# Shaping a nanobody against an acyl carrier protein

How does a binder hold a surface that is both greasy and acidic? This site on an acyl carrier protein from Erysipelotrichales is mostly helical, with exposed hydrophobic side chains among aspartates and glutamates. A partner has to cover the nonpolar groups without stripping water from charges that it cannot pair.

The target sequence is: MEYFDRIKEVLNDKLHGKELTLDSSFRDLGIDSLDLVDLVFELEEEIGVEFEDEELMSITTVKDLLTLIDKKTA

The starting nanobody, 113 residues long, is: DVQLQASGGGSVQAGGSLRLSCVASQNIFRKYRVGWYRQVPGSQRERVALIFRALTAYAGSVEGRFTISRDNAKNSIYLQMNNLKPEDSAVYYCRAIRGSDYWGQGTQVTVSS

Backbone model:
């Protein structure tokens, strides 16, 4: 949950008033692939984790990203 | 201290292709967020293509036409630009970020109709 707020904060300028939910896909939020790469990079630096390449390729929704973070921080 | 050297720009007619190269002075491209940006006079630099480990990403205006790639053995990244349009005319810059922010010198791309 705490990282949900971080994702919302990082994406704030790009949401344009849309609501962020766990089931939100980044595409539907208007988050293009450039923004997603920037988000992932910022999270890795802040949390101090490295996601595997295969994991990064599977991210579609906010829940997908949070699941990966939980896996790396458990 | 890292230095980035961009090259491969030039003039081409619409529909043509160009390949940009960026060589780093050190083996950094695996761990850094790296990519290509472009700037038209009077505008801010805009992201064109990024590569970060297995992720590649493109601006919507170039997706399907441009391909970013990396050759870690040559400390290089490339931008293959196909089906060029006059709107692609700009100065193109390579950039690498990890704590520090490094920019290459610009290389001019001019696409004539």
């Amino acid at each position: 949950m705490e990282y949900f707020d971080r994702i919302k904060e990082v994406l704030n300028d790009k949401l344009h008033g849309k609501e962020l939910t766990l089931d939100s896909s980044f595409r539907d939020l208007g988050i293009d692939s450039l923004d997603l790469v920037d988000l992932v990079f910022e999270l890795e630096e802040e949390i101090g984790v490295e996601f595997e390449d295969e994991e990064l390729m599977s991210i579609t929704t906010v829940k997908d990203l949070l699941t990966l973070i939980d896996k790396k921080t458990a | 201290d890292v230095q980035l050297q961009a090259s491969g720009g030039g003039s081409v007619q619409a529909g043509g292709s160009l390949r940009l190269s960026c060589v780093a002075s050190q083996n950094i491209f695996r761990k850094y967020r790296v990519g290509w940006y472009r700037q038209v006079p009077g505008s801010q630099r805009e992201r064109v293509a990024l590569i970060f480990r297995a992720l590649t990403a493109y601006a919507g205006s170039v997706e399907g036409r441009f391909t970013i790639s990396r050759d870690n053995a040559k400390n290089s990244i490339y931008l293959q630009m196909n089906n060029l349009k006059p709107e692609d005319s700009a100065v193109y810059y390579c950039r690498a970020i990890r704590g520090s922010d490094y920019w290459g010198q610009g290389t001019q791309v001019t696409v004539s109709s």

Residues are numbered sequentially along each chain, not by an antibody scheme. All structures and binding effects here are calculated, and only experiments could confirm them.

At the outset, the binder's CDR2 loop covers the target's Leu34, Val37, Phe41 and Leu56, while basic residues from CDR1, CDR2 and the framework pair with nearby carboxylates. Each design mutates the running best, initially this starting sequence, and is compared with it.

## Lysine 31 to arginine

Changing lysine 31 to arginine in CDR1 is predicted to be neutral. The lysine forms a salt bridge with the target's Glu50. Arginine keeps the charge, but its contacts are unknown because this complex cannot be modelled reliably. The running best stands.

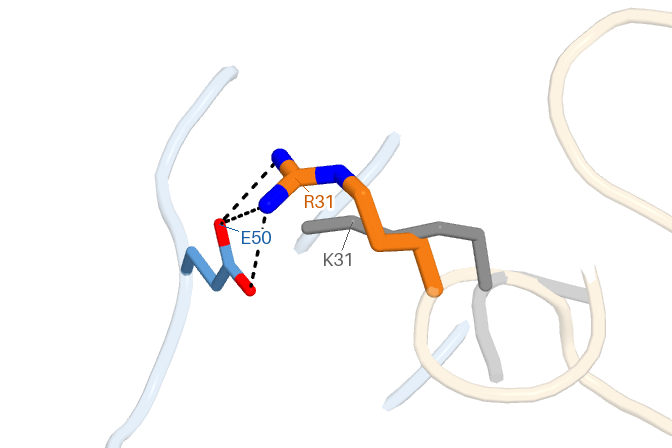
Lysine 31 to arginine near the target's Glu50, with the old side chain gray, the new one orange and target residues blue. Here and below, any dashes link polar atoms that lie close in one sampled model; some don't hold up in repeat predictions, and the text doesn't count them.

## Tyrosine 58 to leucine

Predicted binding is unchanged when tyrosine 58, in CDR2, becomes leucine. The tyrosine only grazes the target's Ser33 and Leu34, so its ring may contribute little. The mutant's placement is uncertain, and it is not kept.

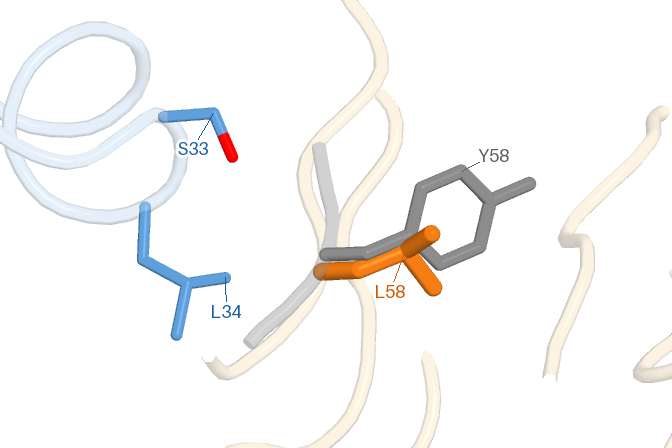
Tyrosine 58 to leucine, with the target's Ser33 and Leu34.

## Arginine 53 to histidine, leucine 55 to tyrosine, tyrosine 58 to aspartate

These CDR2 mutations are together disfavored by the calculation. The binder's Arg53 pairs with the target's Glu44 and hydrogen-bonds to the backbone of Phe51, while binder Leu55 rests on target Val37 and Leu56. Removing a cation and adding an anion probably suits an acidic surface poorly, but no dependable pose emerges and no single mutation can be blamed.

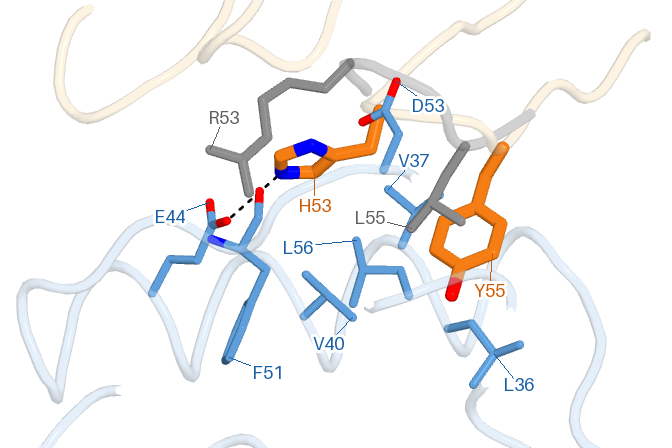
Arginine 53 to histidine and leucine 55 to tyrosine, with target residues including Val37, Glu44, Phe51 and Leu56.

## Arginine 33 to serine, leucine 50 to phenylalanine, alanine 54 to valine

This combination is predicted to impair binding and is dropped. In CDR1, Arg33 pairs with the target's Asp38 and lies against Phe41. In CDR2, Leu50 covers the target's Leu34 and Val37, and Ala54 meets Asp53. Serine gives up a charge and the larger side chains might crowd the interface, though the model is too uncertain to tell.

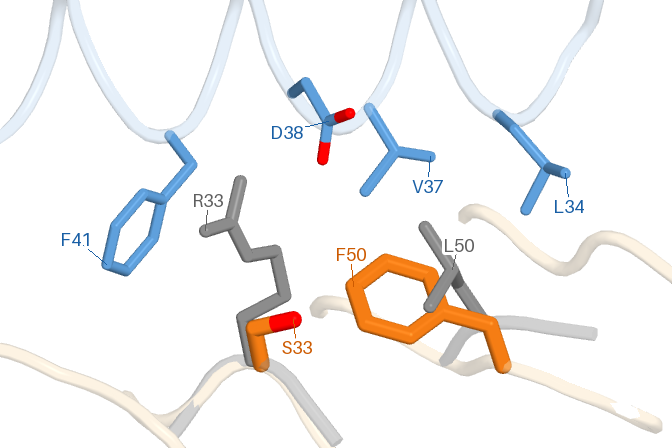
Arginine 33 to serine and leucine 50 to phenylalanine, with the target's Leu34, Val37, Asp38 and Phe41.

## Arginine 33 to lysine

Predicted binding is greatly improved by changing arginine 33 to lysine. Lysine preserves the salt bridge to the target's Asp38 and the contact with Phe41, and also touches Val37. Elsewhere, the binder's Phe52 and Leu55 reach target Val40, and binder Arg53 reaches target Leu56. A tip less bulky than arginine's may let the surfaces settle together. This becomes the running best.

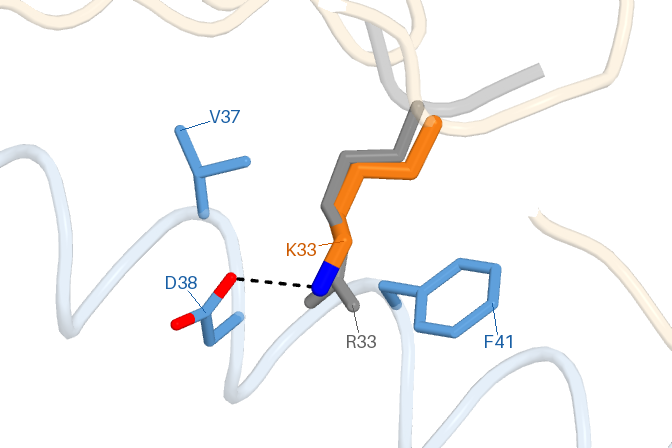
Arginine 33 to lysine, with the target's Val37, Asp38 and Phe41.

## Phenylalanine 52 to leucine

Replacing phenylalanine 52 with leucine in CDR2 is predicted to be harmless. The ring spans the target's Val40, Phe41 and Glu44, whereas leucine keeps only Phe41. The binder's Arg53 and Leu55 lose their newly gained packing, but Arg53 recovers its hydrogen bond to the target's Phe51 backbone, perhaps compensating. Phenylalanine stays.

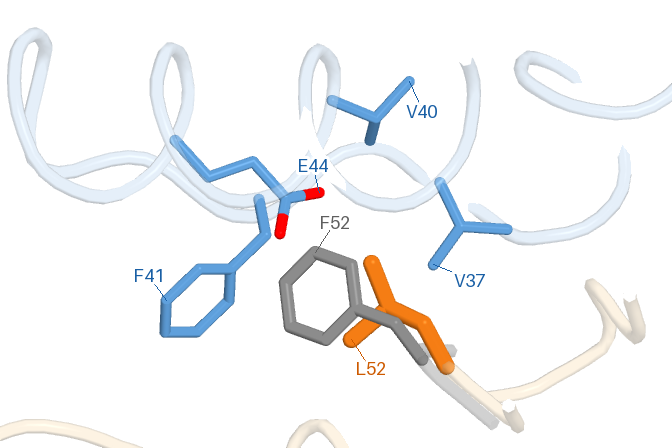
Phenylalanine 52 to leucine, with the target's Val37, Val40, Phe41 and Glu44.

## Alanine 57 to glycine

Alanine 57 to glycine, in CDR2, is favored by the calculation. Alanine sits against the target's Ser33 and Leu34, while glycine merely brushes these and Val37. The binder's Arg53, however, regains its hydrogen bond to the target's Phe51 backbone. Losing a methyl group may give the loop room or flexibility to seat better. Gly57 joins Lys33 in the running best.

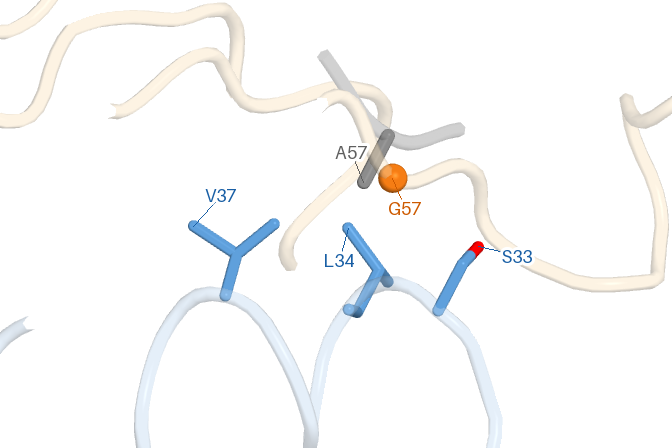
Alanine 57 to glycine, with the target's Ser33, Leu34 and Val37.

## Lysine 33 to proline, phenylalanine 52 to leucine, isoleucine 97 to arginine

Together, these mutations are predicted to be deleterious. All the new side chains, including Arg97 in CDR3, still touch the target's Phe41, but proline loses Asp38 and Val37, and leucine loses Val40 and Glu44. The binder also loses salt bridges from Lys31 to Glu50 and from Arg98 to Glu44, although its Arg30 picks up Glu50. Weaker polar pairing is a plausible cause, and the set is discarded.

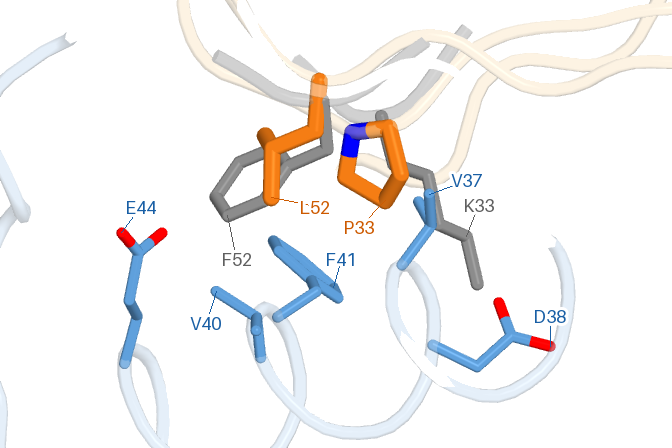
Phenylalanine 52 to leucine and lysine 33 to proline, with the target's Val37, Asp38, Val40, Phe41 and Glu44.

## Lysine 31 to arginine, with Lys33 and Gly57 present

On this background, lysine 31 to arginine leaves predicted binding unchanged. Both side chains form a salt bridge with the target's Glu50, suggesting that either cation serves. Lysine is retained.

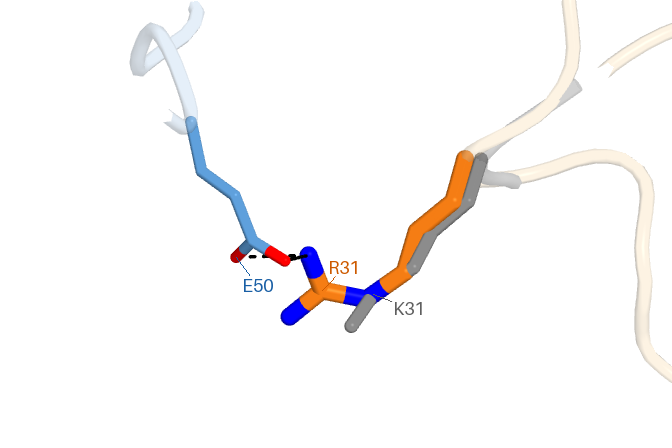
Lysine 31 to arginine beside the target's Glu50.

## Leucine 55 to tyrosine, tyrosine 58 to lysine, arginine 98 to tyrosine

Predicted binding is reduced by this trio, which is not kept. The binder's Tyr55 trades target Val37 for Leu36 and adds a hydrogen bond to the Leu56 backbone. Binder position 58 keeps its backbone hydrogen bond to target Ser33. In CDR3, Tyr98 gives up arginine's salt bridges to the target's Glu44 and Glu50 for a glancing contact with Phe41. That loss may outweigh the gains, although it is not tested alone.

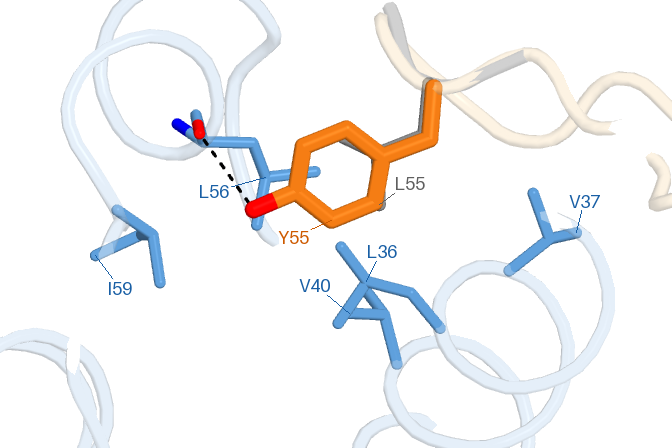
Leucine 55 to tyrosine, with the target's Leu36, Val37, Val40, Leu56 and Ile59.

## Threonine 56 to isoleucine

The calculation rates threonine 56 to isoleucine, in CDR2, as neutral. Either residue only skims the target's Ser33 and Val37, so the extra hydrophobicity probably finds little to bury. Threonine stays.

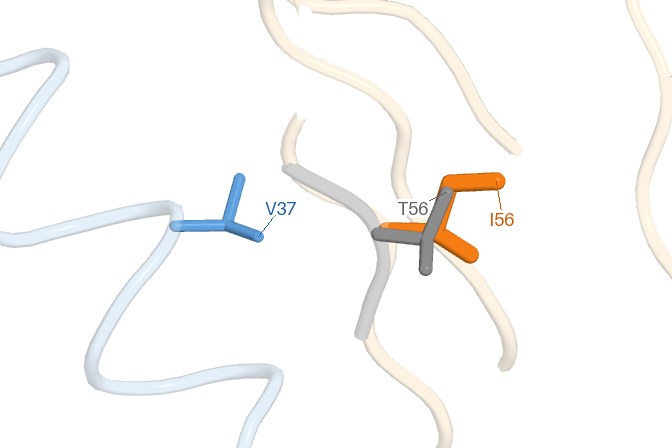
Threonine 56 to isoleucine near the target's Val37.

## Phenylalanine 52 to leucine, with Gly57 present

Here phenylalanine 52 to leucine is again predicted to be harmless. Leucine holds the target's Val40 and Phe41 but not Glu44. The binder's Leu55 gains target Leu36, while its Ala54 loses a backbone hydrogen bond to Asp53 and its Arg98 lets go of Glu44. An aromatic ring seems optional, but the running best is unchanged.

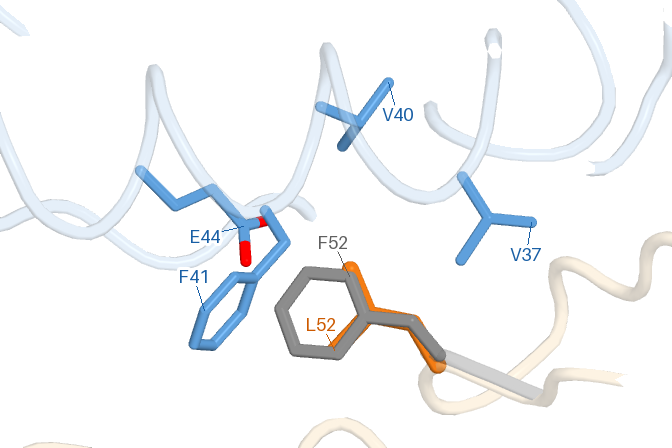
Phenylalanine 52 to leucine beside the target's Val37, Val40, Phe41 and Glu44.

## Lysine 33 to arginine

Reverting lysine 33 to arginine is predicted to be harmful, so lysine stays. Arginine contacts the same target residues, Val37, Asp38 and Phe41, but the binder's Ile97 comes away from Phe41. The broad guanidinium group may disturb neighboring packing even while its own salt bridge survives.

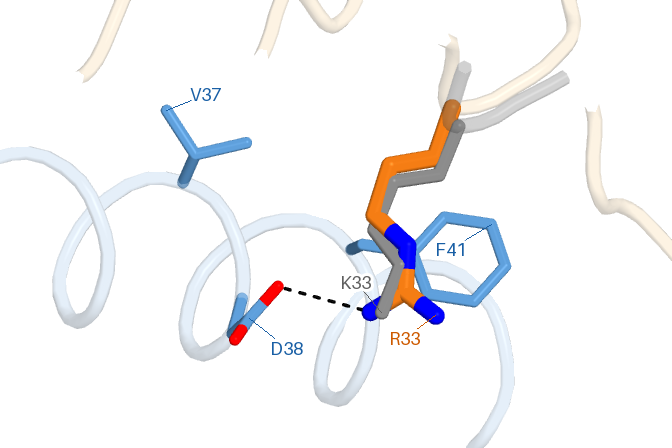
Lysine 33 to arginine, with the target's Val37, Asp38 and Phe41.

## Lysine 33 to histidine

With lysine 33 changed to histidine, predicted binding is about the same. Histidine hydrogen-bonds to the target's Asp38 and touches Phe41, but misses Val37. A close approach of like charges, binder Arg47 and target Lys14, also disappears. A compact hydrogen-bonding side chain can apparently stand in for the salt bridge, though lysine is kept.

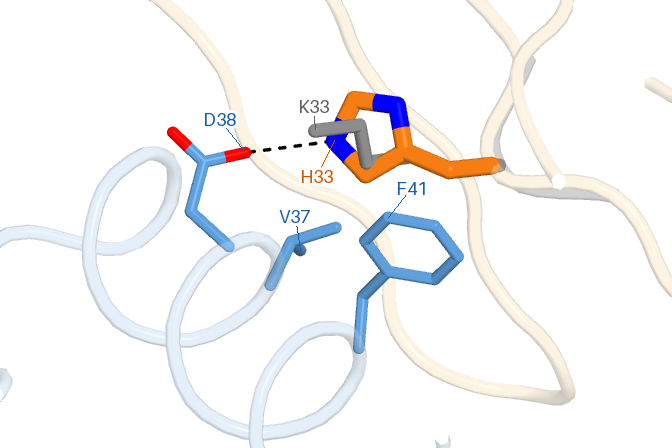
Lysine 33 to histidine, with the target's Val37, Asp38 and Phe41.

## Alanine 59 to valine

Alanine 59 to valine, in CDR2, is predicted to be neutral and is not adopted. Both residues make only marginal contact with the target's Leu34, so the added bulk probably buries little.

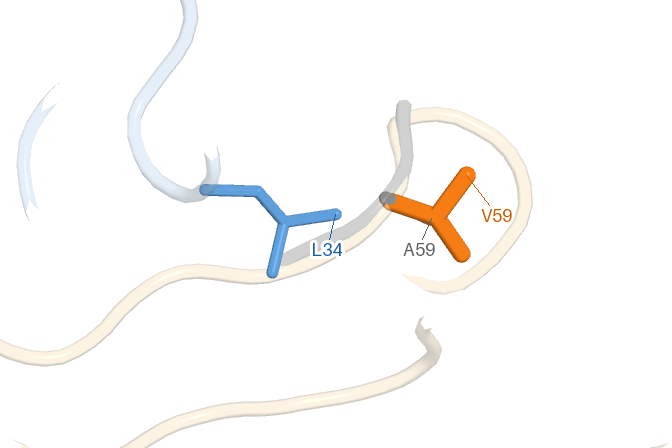
Alanine 59 to valine near the target's Leu34.

## Lysine 31 to arginine, phenylalanine 52 to leucine, threonine 56 to isoleucine

Combined, these mutations are predicted to be beneficial, and all are carried forward. The binder's Arg31 keeps the salt bridge to target Glu50, its Leu52 covers Val40 and Phe41, and its Ile56 stays peripheral. Both Leu52 and the binder's Arg98 lose contact with target Glu44. These contacts do not explain the gain. Each mutation is neutral alone on this same background, so the credit belongs to the combination.

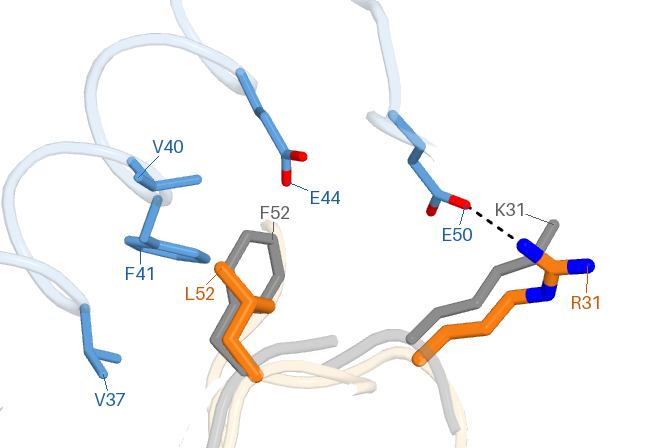
Phenylalanine 52 to leucine and lysine 31 to arginine, with the target's Val37, Val40, Phe41, Glu44 and Glu50.

## The resulting nanobody

That last design is the overall best, with Arg31, Lys33, Leu52, Ile56 and Gly57 replacing the starting residues. Its predicted binding is far better than at the start, and its interface is modelled with moderate confidence.

Its sequence is: DVQLQASGGGSVQAGGSLRLSCVASQNIFRRYKVGWYRQVPGSQRERVALILRALIGYAGSVEGRFTISRDNAKNSIYLQMNNLKPEDSAVYYCRAIRGSDYWGQGTQVTVSS

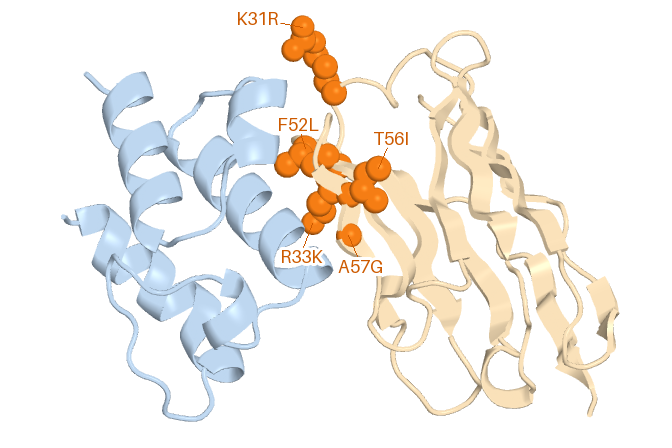
The final complex, with the target pale blue, the binder pale orange and the side chains that differ from the start as orange spheres.

## What this target asks of a binder

The predictions favor a nonpolar core bordered by cations. Binder leucines 50, 52 and 55 and Ile97 cover the target's Leu34, Leu36, Val37, Val40 and Phe41, with phenylalanine also acceptable at 52. Around them, the binder's framework Arg47 pairs with target Asp35 and Asp38, its Arg53 with Glu44, and its Arg31 and Arg98 with Glu50.

The clearest preferences concern fit. Binder position 33 favors lysine, or comparably histidine, facing the target's Asp38 and Phe41, and position 57 favors glycine over alanine. Extra hydrophobic bulk at 56 or 59 does little alone.

The calculations argue against arginine at 33. They also disfavor every combination tried that removes the positive charge at 33, 53 or 98, or that places tyrosine at 55, although those mutations always come with others and their separate costs are unknown.